# Nanobody substitutions against a Clostridioides difficile regulator

The target is a helix-turn-helix transcriptional regulator from Clostridioides difficile, possibly one domain of it.

Target sequence: NGYKRQHVLYAWRNNMEYKKQLFVDIGKRLKICRNELNLTQEEFAEILGISLTYYGQIERGMNGPSLEKILLLYLKLNIDPTYLITGKVFYNLDVDVLLENCQSDKKHAFEQLIKNAINLLK

Starting nanobody (VHH): QVQLVESGGGLVRTGGSLRLSCAASGSVSGSSAMKWYRQAPGLQREWIATIVGRDIIKYASSVEGRFTGSRENEETVYLYLNNLEPEDTAVYYCEVRIIGFLISYWGQGTQVTVSS

This is the structural model for those sequences.
């Protein structure tokens, strides 16, 4: 019984620590996103319809954003929910589009970088 | 896939004005964040403005007071360039980025040339 009780407490503590880390990681990614957009915490809070204090708690990882707030971040600010929640970055590259946008005097160098990257995968 | 098309550039005298537009098409629409940049010959690309939804517009200090951004609709934003000087000569670009994706989407740019 004490044996089983300790096992349950260990599992509960691990779950709480995972949740805390999840909120910390989301908060860090929100700060990165906000800086990339050149917006203040006050402006992010306004977009989300929440107080500055509450937004500050989210960025520090003390709270997590609700599903509705995650949706607003995507719809209003182009913040991908999978990136926000998990940190996963999508590398959905279209090389033809990239070359189309490349300055003509840099195209050869860009093509060599792509070729070298492909060779690293061999 | 997102396509961006800038327009409204041209040749204008010092002190003149232009209206640039950026139209987004493809799978991105709505109240997306859109940014304006410019690149003069031999210089690095310079951020000018960020337009978020209808109400939040931020400007670089180099253009504040002279340039005004606005949103026409879910797919189109404007940048009004006033009191233009030769130093404003550049190719003007708009950018949309979905944060969480490696690559931003850029338009082809529109040339602004300010003559003395």
């Amino acid at each position: 019984n004490g044996y089983k009780r300790q096992h349950v407490l260990y599992a509960w503590r691990n779950n709480m620590e995972y949740k805390k880390q999840l909120f910390v990681d989301i908060g860090k990614r929100l700060k990165i996103c906000r800086n990339e957009l050149n917006l203040t915490q006050e402006e992010f809070a306004e977009i989300l319809g929440i107080s500055l204090t509450y937004y500050g708690q989210i960025e520090r990882g003390m709270n997590g954003p609700s599903l509705e707030k995650i949706l607003l971040l995507y719809l209003k600010l182009n913040i991908d929910p999978t990136y926000l929640i998990t940190g996963k970055v999508f590398y959905n590259l279209d090389v033809d589009v990239l070359l189309e946008n490349c300055q003509s005097d840099k195209k050869h160098a860009f093509e060599q970088l792509i070729k070298n990257a492909i060779n690293l995968l061999k | 896939q997102v396509q961006l098309v800038e327009s409204g550039g041209g040749l204008v005298r010092t002190g003149g004005s232009l209206r640039l537009s950026c139209a987004a098409s493809g799978s991105v629409s709505g109240s997306s964040a859109m940014k304006w940049y410019r690149q003069a010959p031999g210089l690095q690309r310079e951020w000018i403005a960020t337009i978020v939804g209808r109400d939040i517009i931020k400007y670089a200090s180099s253009v504040e007071g002279r340039f005004t951004g606005s949103r026409e609709n879910e797919e189109t934003v404007y940048l009004y360039l006033n009191n233009l000087e030769p130093e404003d000569t550049a190719v003007y670009y708009c950018e949309v980025r979905i944060i969480g994706f490696l690559i931003s989407y850029w338009g082809q740019g529109t040339q602004v040339t300010v003559s003395s």

The site spans the target's helices and loops around Glu36, Leu37 and Asn78, and the nanobody meets it with all three CDRs. Numbering is sequential along each chain, without an antibody scheme. Every structure and outcome here is computed; nothing has been measured. Each design is compared with the parent, the best design up to that point.

## Design 1: Gly30 to Ile and Arg97 to Leu

Gly30 in CDR1 has no stable contact, while Arg97 in CDR3 forms a salt bridge with target Glu36. Together the substitutions are predicted to be beneficial, and this design becomes the parent.

Leu97 rests against Glu36 without the charge pair, and Ile30 makes no lasting contact. The pose moves: binder Lys35, Trp47 and Thr50 now hydrogen-bond to target Asn38, while Ile56 and Ile99 lose some contacts. The new seating may explain the gain, but neither substitution can be credited alone.

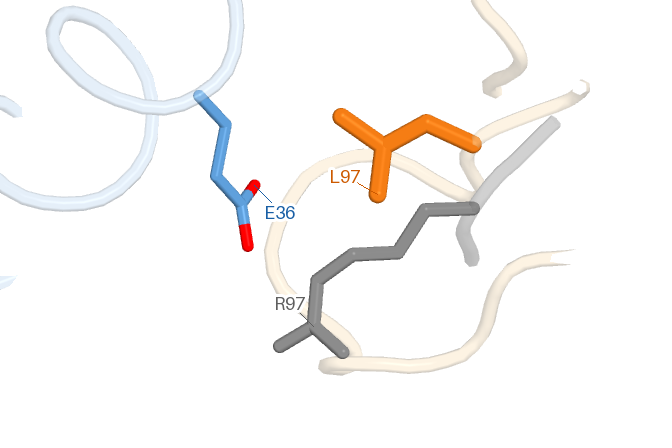
Arg97 to Leu beside Glu36, with the old side chain gray, the new one orange and target residues blue. Throughout, dashed lines are the polar contacts of just the one model drawn; the text follows the consensus of the predictions, so the two can differ.

## Design 2: Thr50 to Trp

Thr50 in CDR2 lies against target Leu37 and hydrogen-bonds to Asn38. Predicted affinity is far lower with tryptophan, and no reliable pose emerges. The indole is probably too large for this spot.

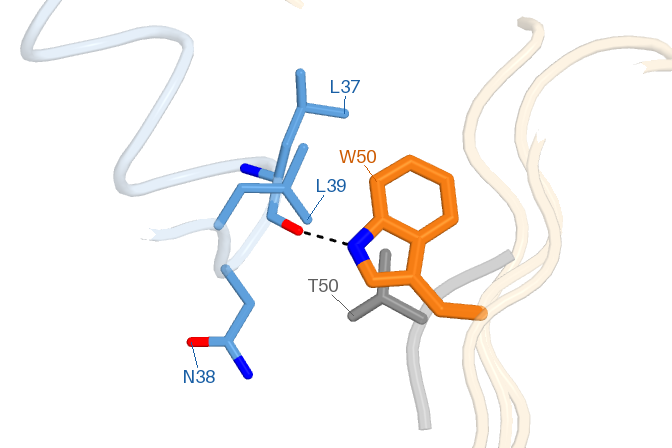
Thr50 to Trp near target Leu37, Asn38 and Leu39.

## Design 3: Gly53 to Leu and Gly100 to Leu

Gly53 in CDR2 grazes target Lys76 and Asn78; the backbone of Gly100 in CDR3 hydrogen-bonds to target Glu36 and Tyr83. The pair is far inferior by the score, and the binder cannot be placed with confidence. Either leucine could crowd the interface or restrict a backbone shape that glycine allows.

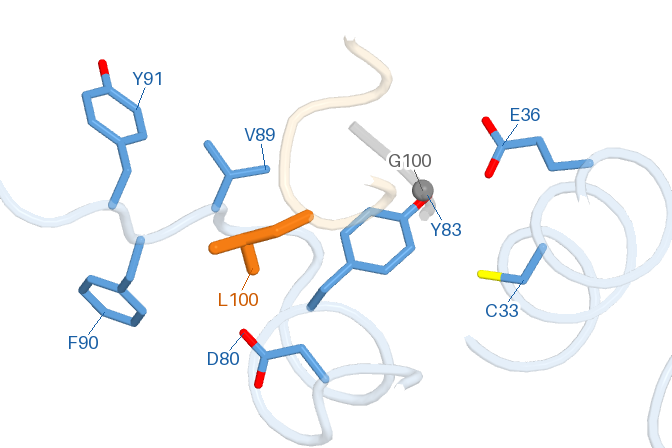
Gly100 to Leu among target residues including Glu36, Asp80 and Tyr83.

## Design 4: Lys58 to His

Lys58 in CDR2 bonds to the backbone of target Asn38, lies along Leu39 and forms a salt bridge with Glu43. Histidine is predicted to be strongly deleterious. It keeps the backbone bond and the Leu39 contact but loses Glu43, suggesting that lysine's reach and positive charge matter.

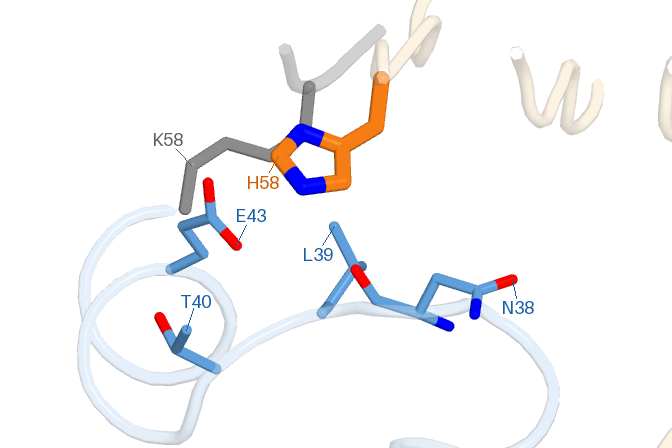
Lys58 to His with target Asn38, Leu39, Thr40 and Glu43.

## Design 5: Leu97 to His

The parent's Leu97 sits against target Glu36. With histidine, predicted affinity is lower. The ring touches the same residue, so the contacts leave the loss unexplained.

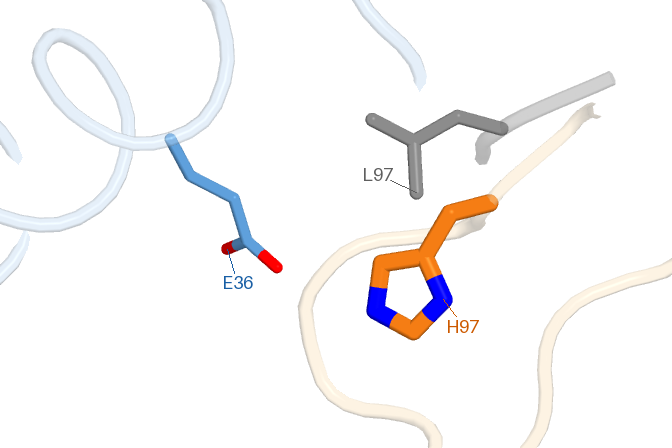
Leu97 to His beside target Glu36.

## Design 6: Ile30 to Asn and Gly100 to Tyr

Ile30 has no consistent partner, and Gly100 bonds through its backbone to target Glu36 and Tyr83. This combination is inferior by the score.

Tyr100 leans on target Asp80 and Tyr83 but lacks both of glycine's bonds. Asn30 gains a backbone bond to target Asn78 as binder Ser32 loses its own. The missing CDR3 bonds are a plausible cause, though the substitutions are not separated.

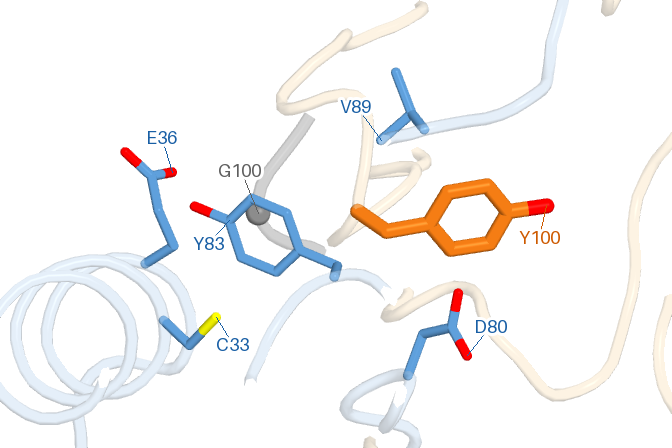
Gly100 to Tyr near target Glu36, Asp80 and Tyr83.

## Design 7: Ile56 to Tyr and Gly100 to Asp

Ile56 in CDR2 makes hydrophobic contact with target Ile47 and Leu77, and Gly100 bonds to target Glu36 and Tyr83. Changing both leaves predicted affinity much lower.

In an altered pose, Tyr56 trades Leu77 for target Leu39. Asp100 gives up glycine's bonds for one to the backbone of target Asp80, bringing two negative charges close. Repulsion may contribute, as may the tyrosine.

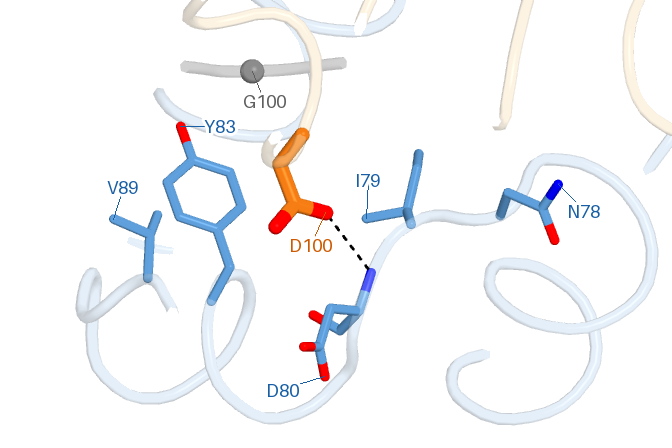
Gly100 to Asp near target Asn78, Asp80 and Tyr83.

## Design 8: Val52 to His

Val52 in CDR2 nestles among target Leu37, Leu77 and Asn78. The substitution is predicted to be deleterious. His52 keeps both leucines and bonds to the Leu77 backbone, but binder positions 32, 52 and 99 lose contacts with Asn78, and Ile56 leaves target Ile47. A larger, polar ring seems to unsettle this mostly hydrophobic patch.

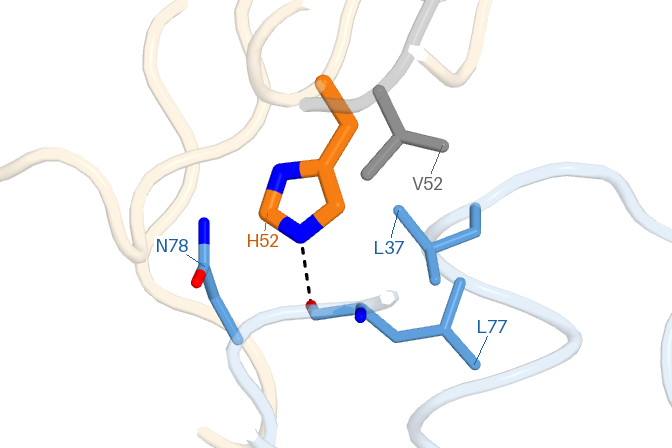
Val52 to His with target Leu37, Leu77 and Asn78.

## Design 9: Ile99 to Phe

Ile99 in CDR3 contacts target Cys33, Leu37 and Asn78. Phenylalanine is inferior by the score. The binder moves, Phe99 meets target Tyr91 instead, and the backbone bonds from Ser32 to target Asn78 and Gly100 to target Glu36 disappear. The ring may not fit where isoleucine sits.

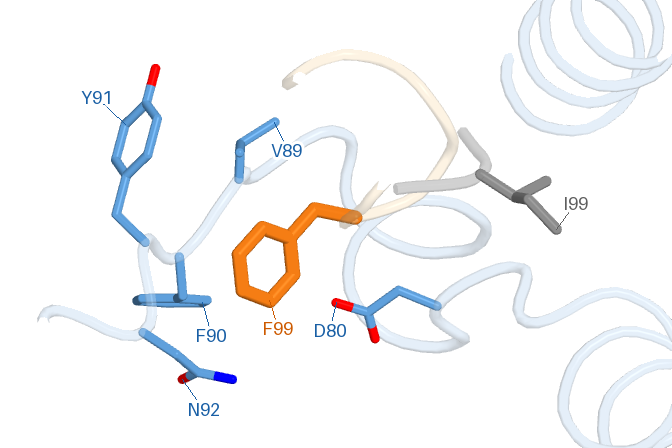
Ile99 to Phe near target Val89, Phe90 and Tyr91.

## Design 10: Ala33 to Leu and Lys35 to Tyr

In CDR1, Ala33 only brushes target Leu37, while Lys35 hydrogen-bonds to target Asn38 and the Glu36 backbone. Predicted affinity is far lower for the pair, and the placement is uncertain. Added bulk, loss of lysine's bonds or both could be responsible.

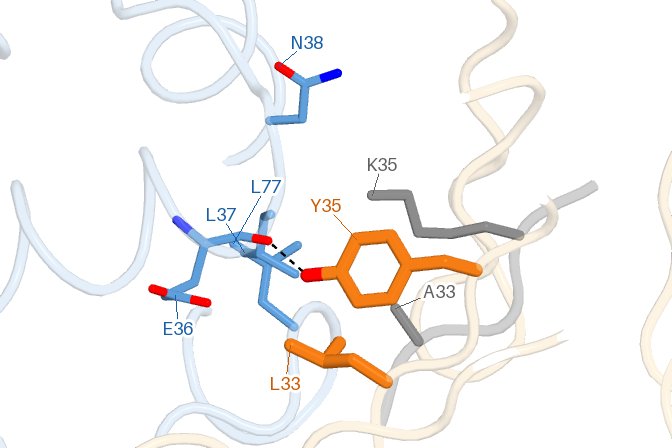
Ala33 to Leu and Lys35 to Tyr with target Glu36, Leu37, Asn38 and Leu77.

## Design 11: Thr50 to Ser

Thr50 offers both contact with target Leu37 and a hydrogen bond to Asn38. Serine is predicted to be deleterious. It keeps the Asn38 bond and adds one to the Leu37 backbone, but no longer packs against that leucine. Threonine's methyl group appears to count.

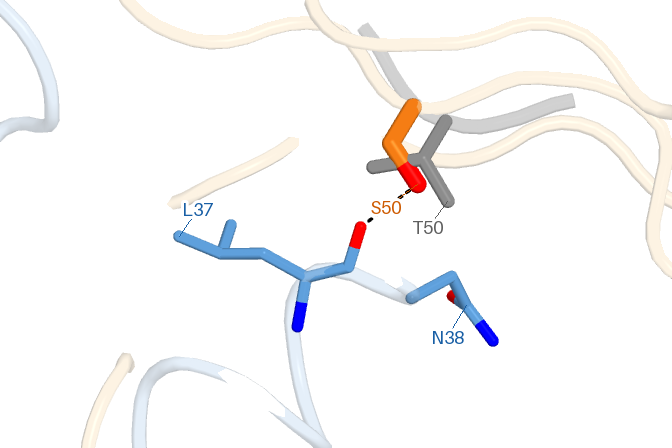
Thr50 to Ser beside target Leu37 and Asn38.

## Design 12: Ser32 to Ala

Ser32 in CDR1 bonds through its backbone to target Asn78. The alanine design is inferior by the score, and Ala32 holds no stable contact. Since alanine has the same backbone, the serine hydroxyl may help indirectly by shaping the loop.

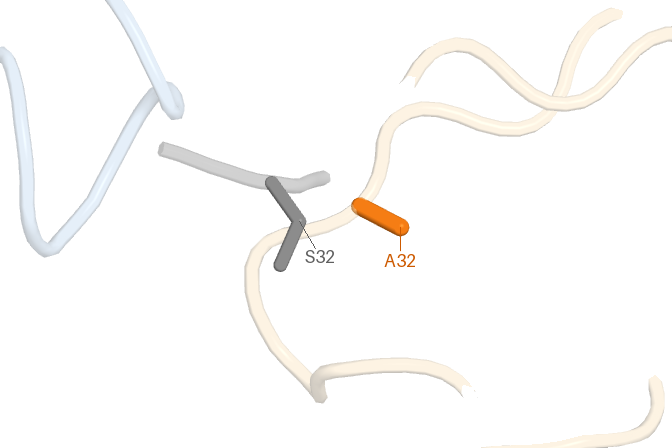
Ser32 to Ala, with no target residue close enough to be drawn.

## Design 13: Ile99 to Leu

Ile99 lies against target Cys33, Leu37 and Asn78. Its isomer is predicted to be neutral, so the parent stays.

The pose changes, and Leu99 merely skims target Val89 and Phe90. Binder Ser31 gains contacts with target Lys76, Leu77 and Asn78, perhaps offsetting losses here and at Ser32, Val52 and Ile56. Isoleucine's particular contacts thus seem replaceable.

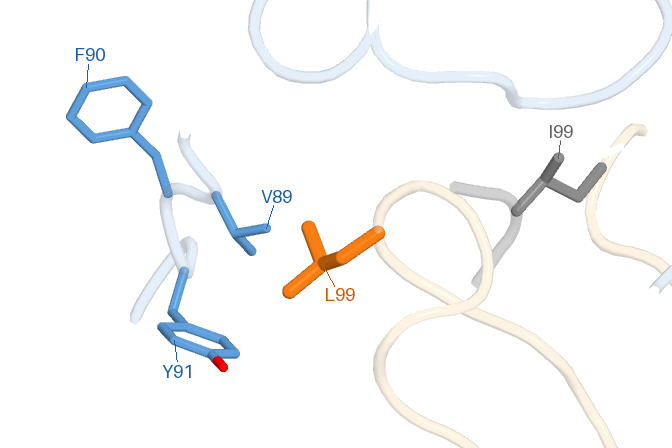
Ile99 to Leu near target Val89, Phe90 and Tyr91.

## Design 14: Ser31 to Asn

Ser31 in CDR1 is only lightly in contact with target Asn78 and Asp80. Predicted affinity is about unchanged, and asparagine is not carried forward. With the binder repositioned, Asn31 bonds to the backbone of target Leu75 and touches Lys76, while Val52 and Ile56 each lose a target leucine. Gains and losses apparently cancel.

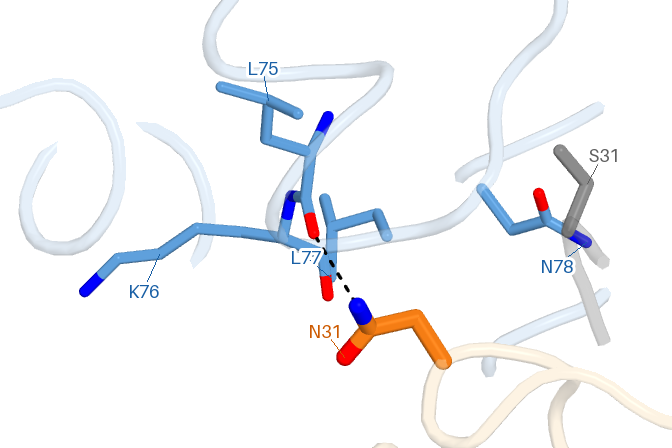
Ser31 to Asn with target Leu75, Lys76, Leu77 and Asn78.

## Design 15: Phe101 to Leu

Phe101 in CDR3 rests on target Tyr83 and Val89. The leucine design is superior by the score and becomes the parent. Leu101 keeps both partners, and binder Lys58 gains packing with target Asn38. A smaller hydrophobic group may seat more easily, although the contacts say little about why.

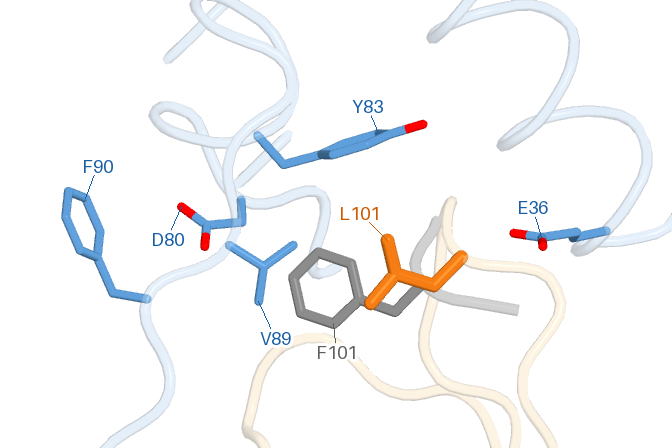
Phe101 to Leu among target residues including Tyr83 and Val89.

## Design 16: Thr50 to Val

Thr50 still touches target Leu37 and bonds to Asn38. Predicted affinity is lower with the similarly shaped valine. Val50 retains Leu37 but cannot make the hydrogen bond, and a new salt bridge from binder Asp55 to target Lys76 does not compensate. Taken with serine and tryptophan, this suggests a need for methyl, hydroxyl and small size together.

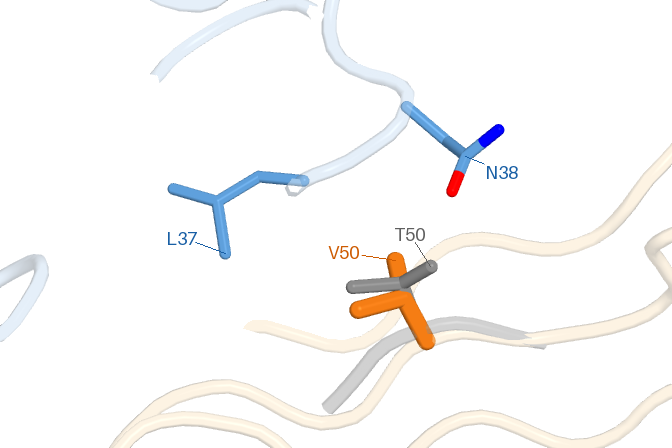
Thr50 to Val beside target Leu37 and Asn38.

## Design 17: Ala33 to Val

Ala33 makes only glancing contact with target Leu37. Valine is predicted to be strongly deleterious.

Val33 presses more fully against Leu37, but Val52 loses target Asn78, Ile56 loses target Ile47, and the backbone bond to Asn78 passes from Ser32 to Ser31. The extra bulk probably wedges the surfaces apart, which would also fit the earlier design containing Leu33.

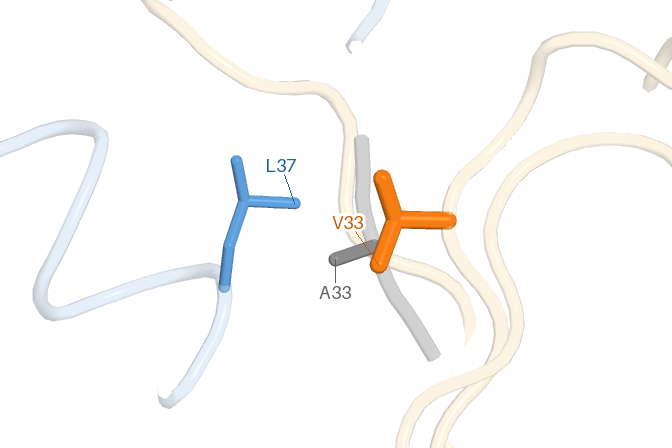
Ala33 to Val beside target Leu37.

## Design 18: Leu102 to Gly

Leu102 in CDR3 both lies against target Glu36 and bonds to it through the backbone. With glycine, predicted affinity is higher, and the substitution is kept. The backbone bond survives without the side-chain contact. Glycine may let the loop make this bond with less strain, though the contacts do not show that.

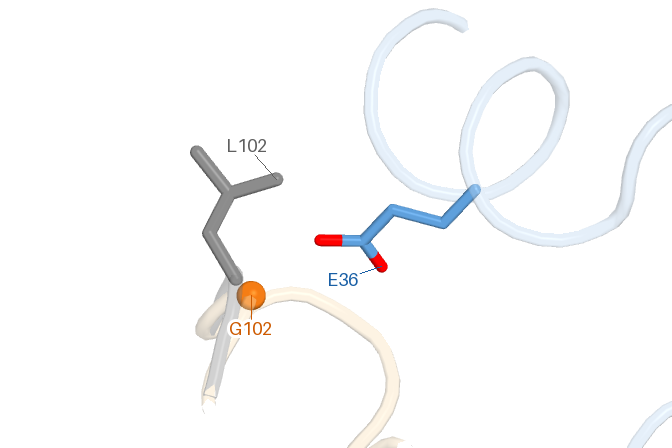
Leu102 to Gly beside target Glu36.

## The resulting design

Design 18 is the best overall, carrying Gly30 to Ile, Arg97 to Leu, Phe101 to Leu and Leu102 to Gly. It is far superior to the starting nanobody by the score, and its interface is predicted with confidence.

Final sequence: QVQLVESGGGLVRTGGSLRLSCAASGSVSISSAMKWYRQAPGLQREWIATIVGRDIIKYASSVEGRFTGSRENEETVYLYLNNLEPEDTAVYYCEVLIIGLGISYWGQGTQVTVSS

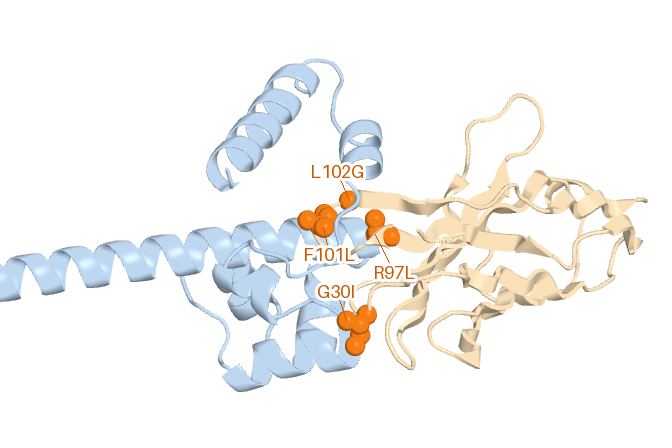
The whole final complex, with the target pale blue, the binder pale orange and side chains that differ from the start as orange spheres.

## What the predictions favor

The modelled interface centers on target Glu36, Leu37 and Asn38. Binder Lys35, framework Trp47, Thr50 and Lys58 all hydrogen-bond to Asn38. The predictions favor threonine at 50, which also covers Leu37, and a long, positive side chain at 58 to reach target Glu43.

Binder Val52, Ile56 and Ile99 supply aliphatic contact across target Cys33, Leu37, Ile47 and Leu77; leucine is tolerated at 99 in a different pose. The backbones of Ile30 and Ser32 hold target Asn78, with serine preferred over alanine at 32.

In CDR3, the predictions favor leucine over histidine at 97 and over phenylalanine at 101, where it meets target Val89. Target Glu36 is held by backbone bonds from Gly100 and Gly102, without a salt bridge. Glycine is preferred over leucine at 102 and is the cautious choice at 100, whose replacements all come paired with other substitutions.

The predictions argue against enlarging Ala33, against the rings tried at binder positions 50, 52, 58, 97 and 99, and, more tentatively, against negative charge beside target Asp80. An added contact is a poor guide here when it displaces those already in place.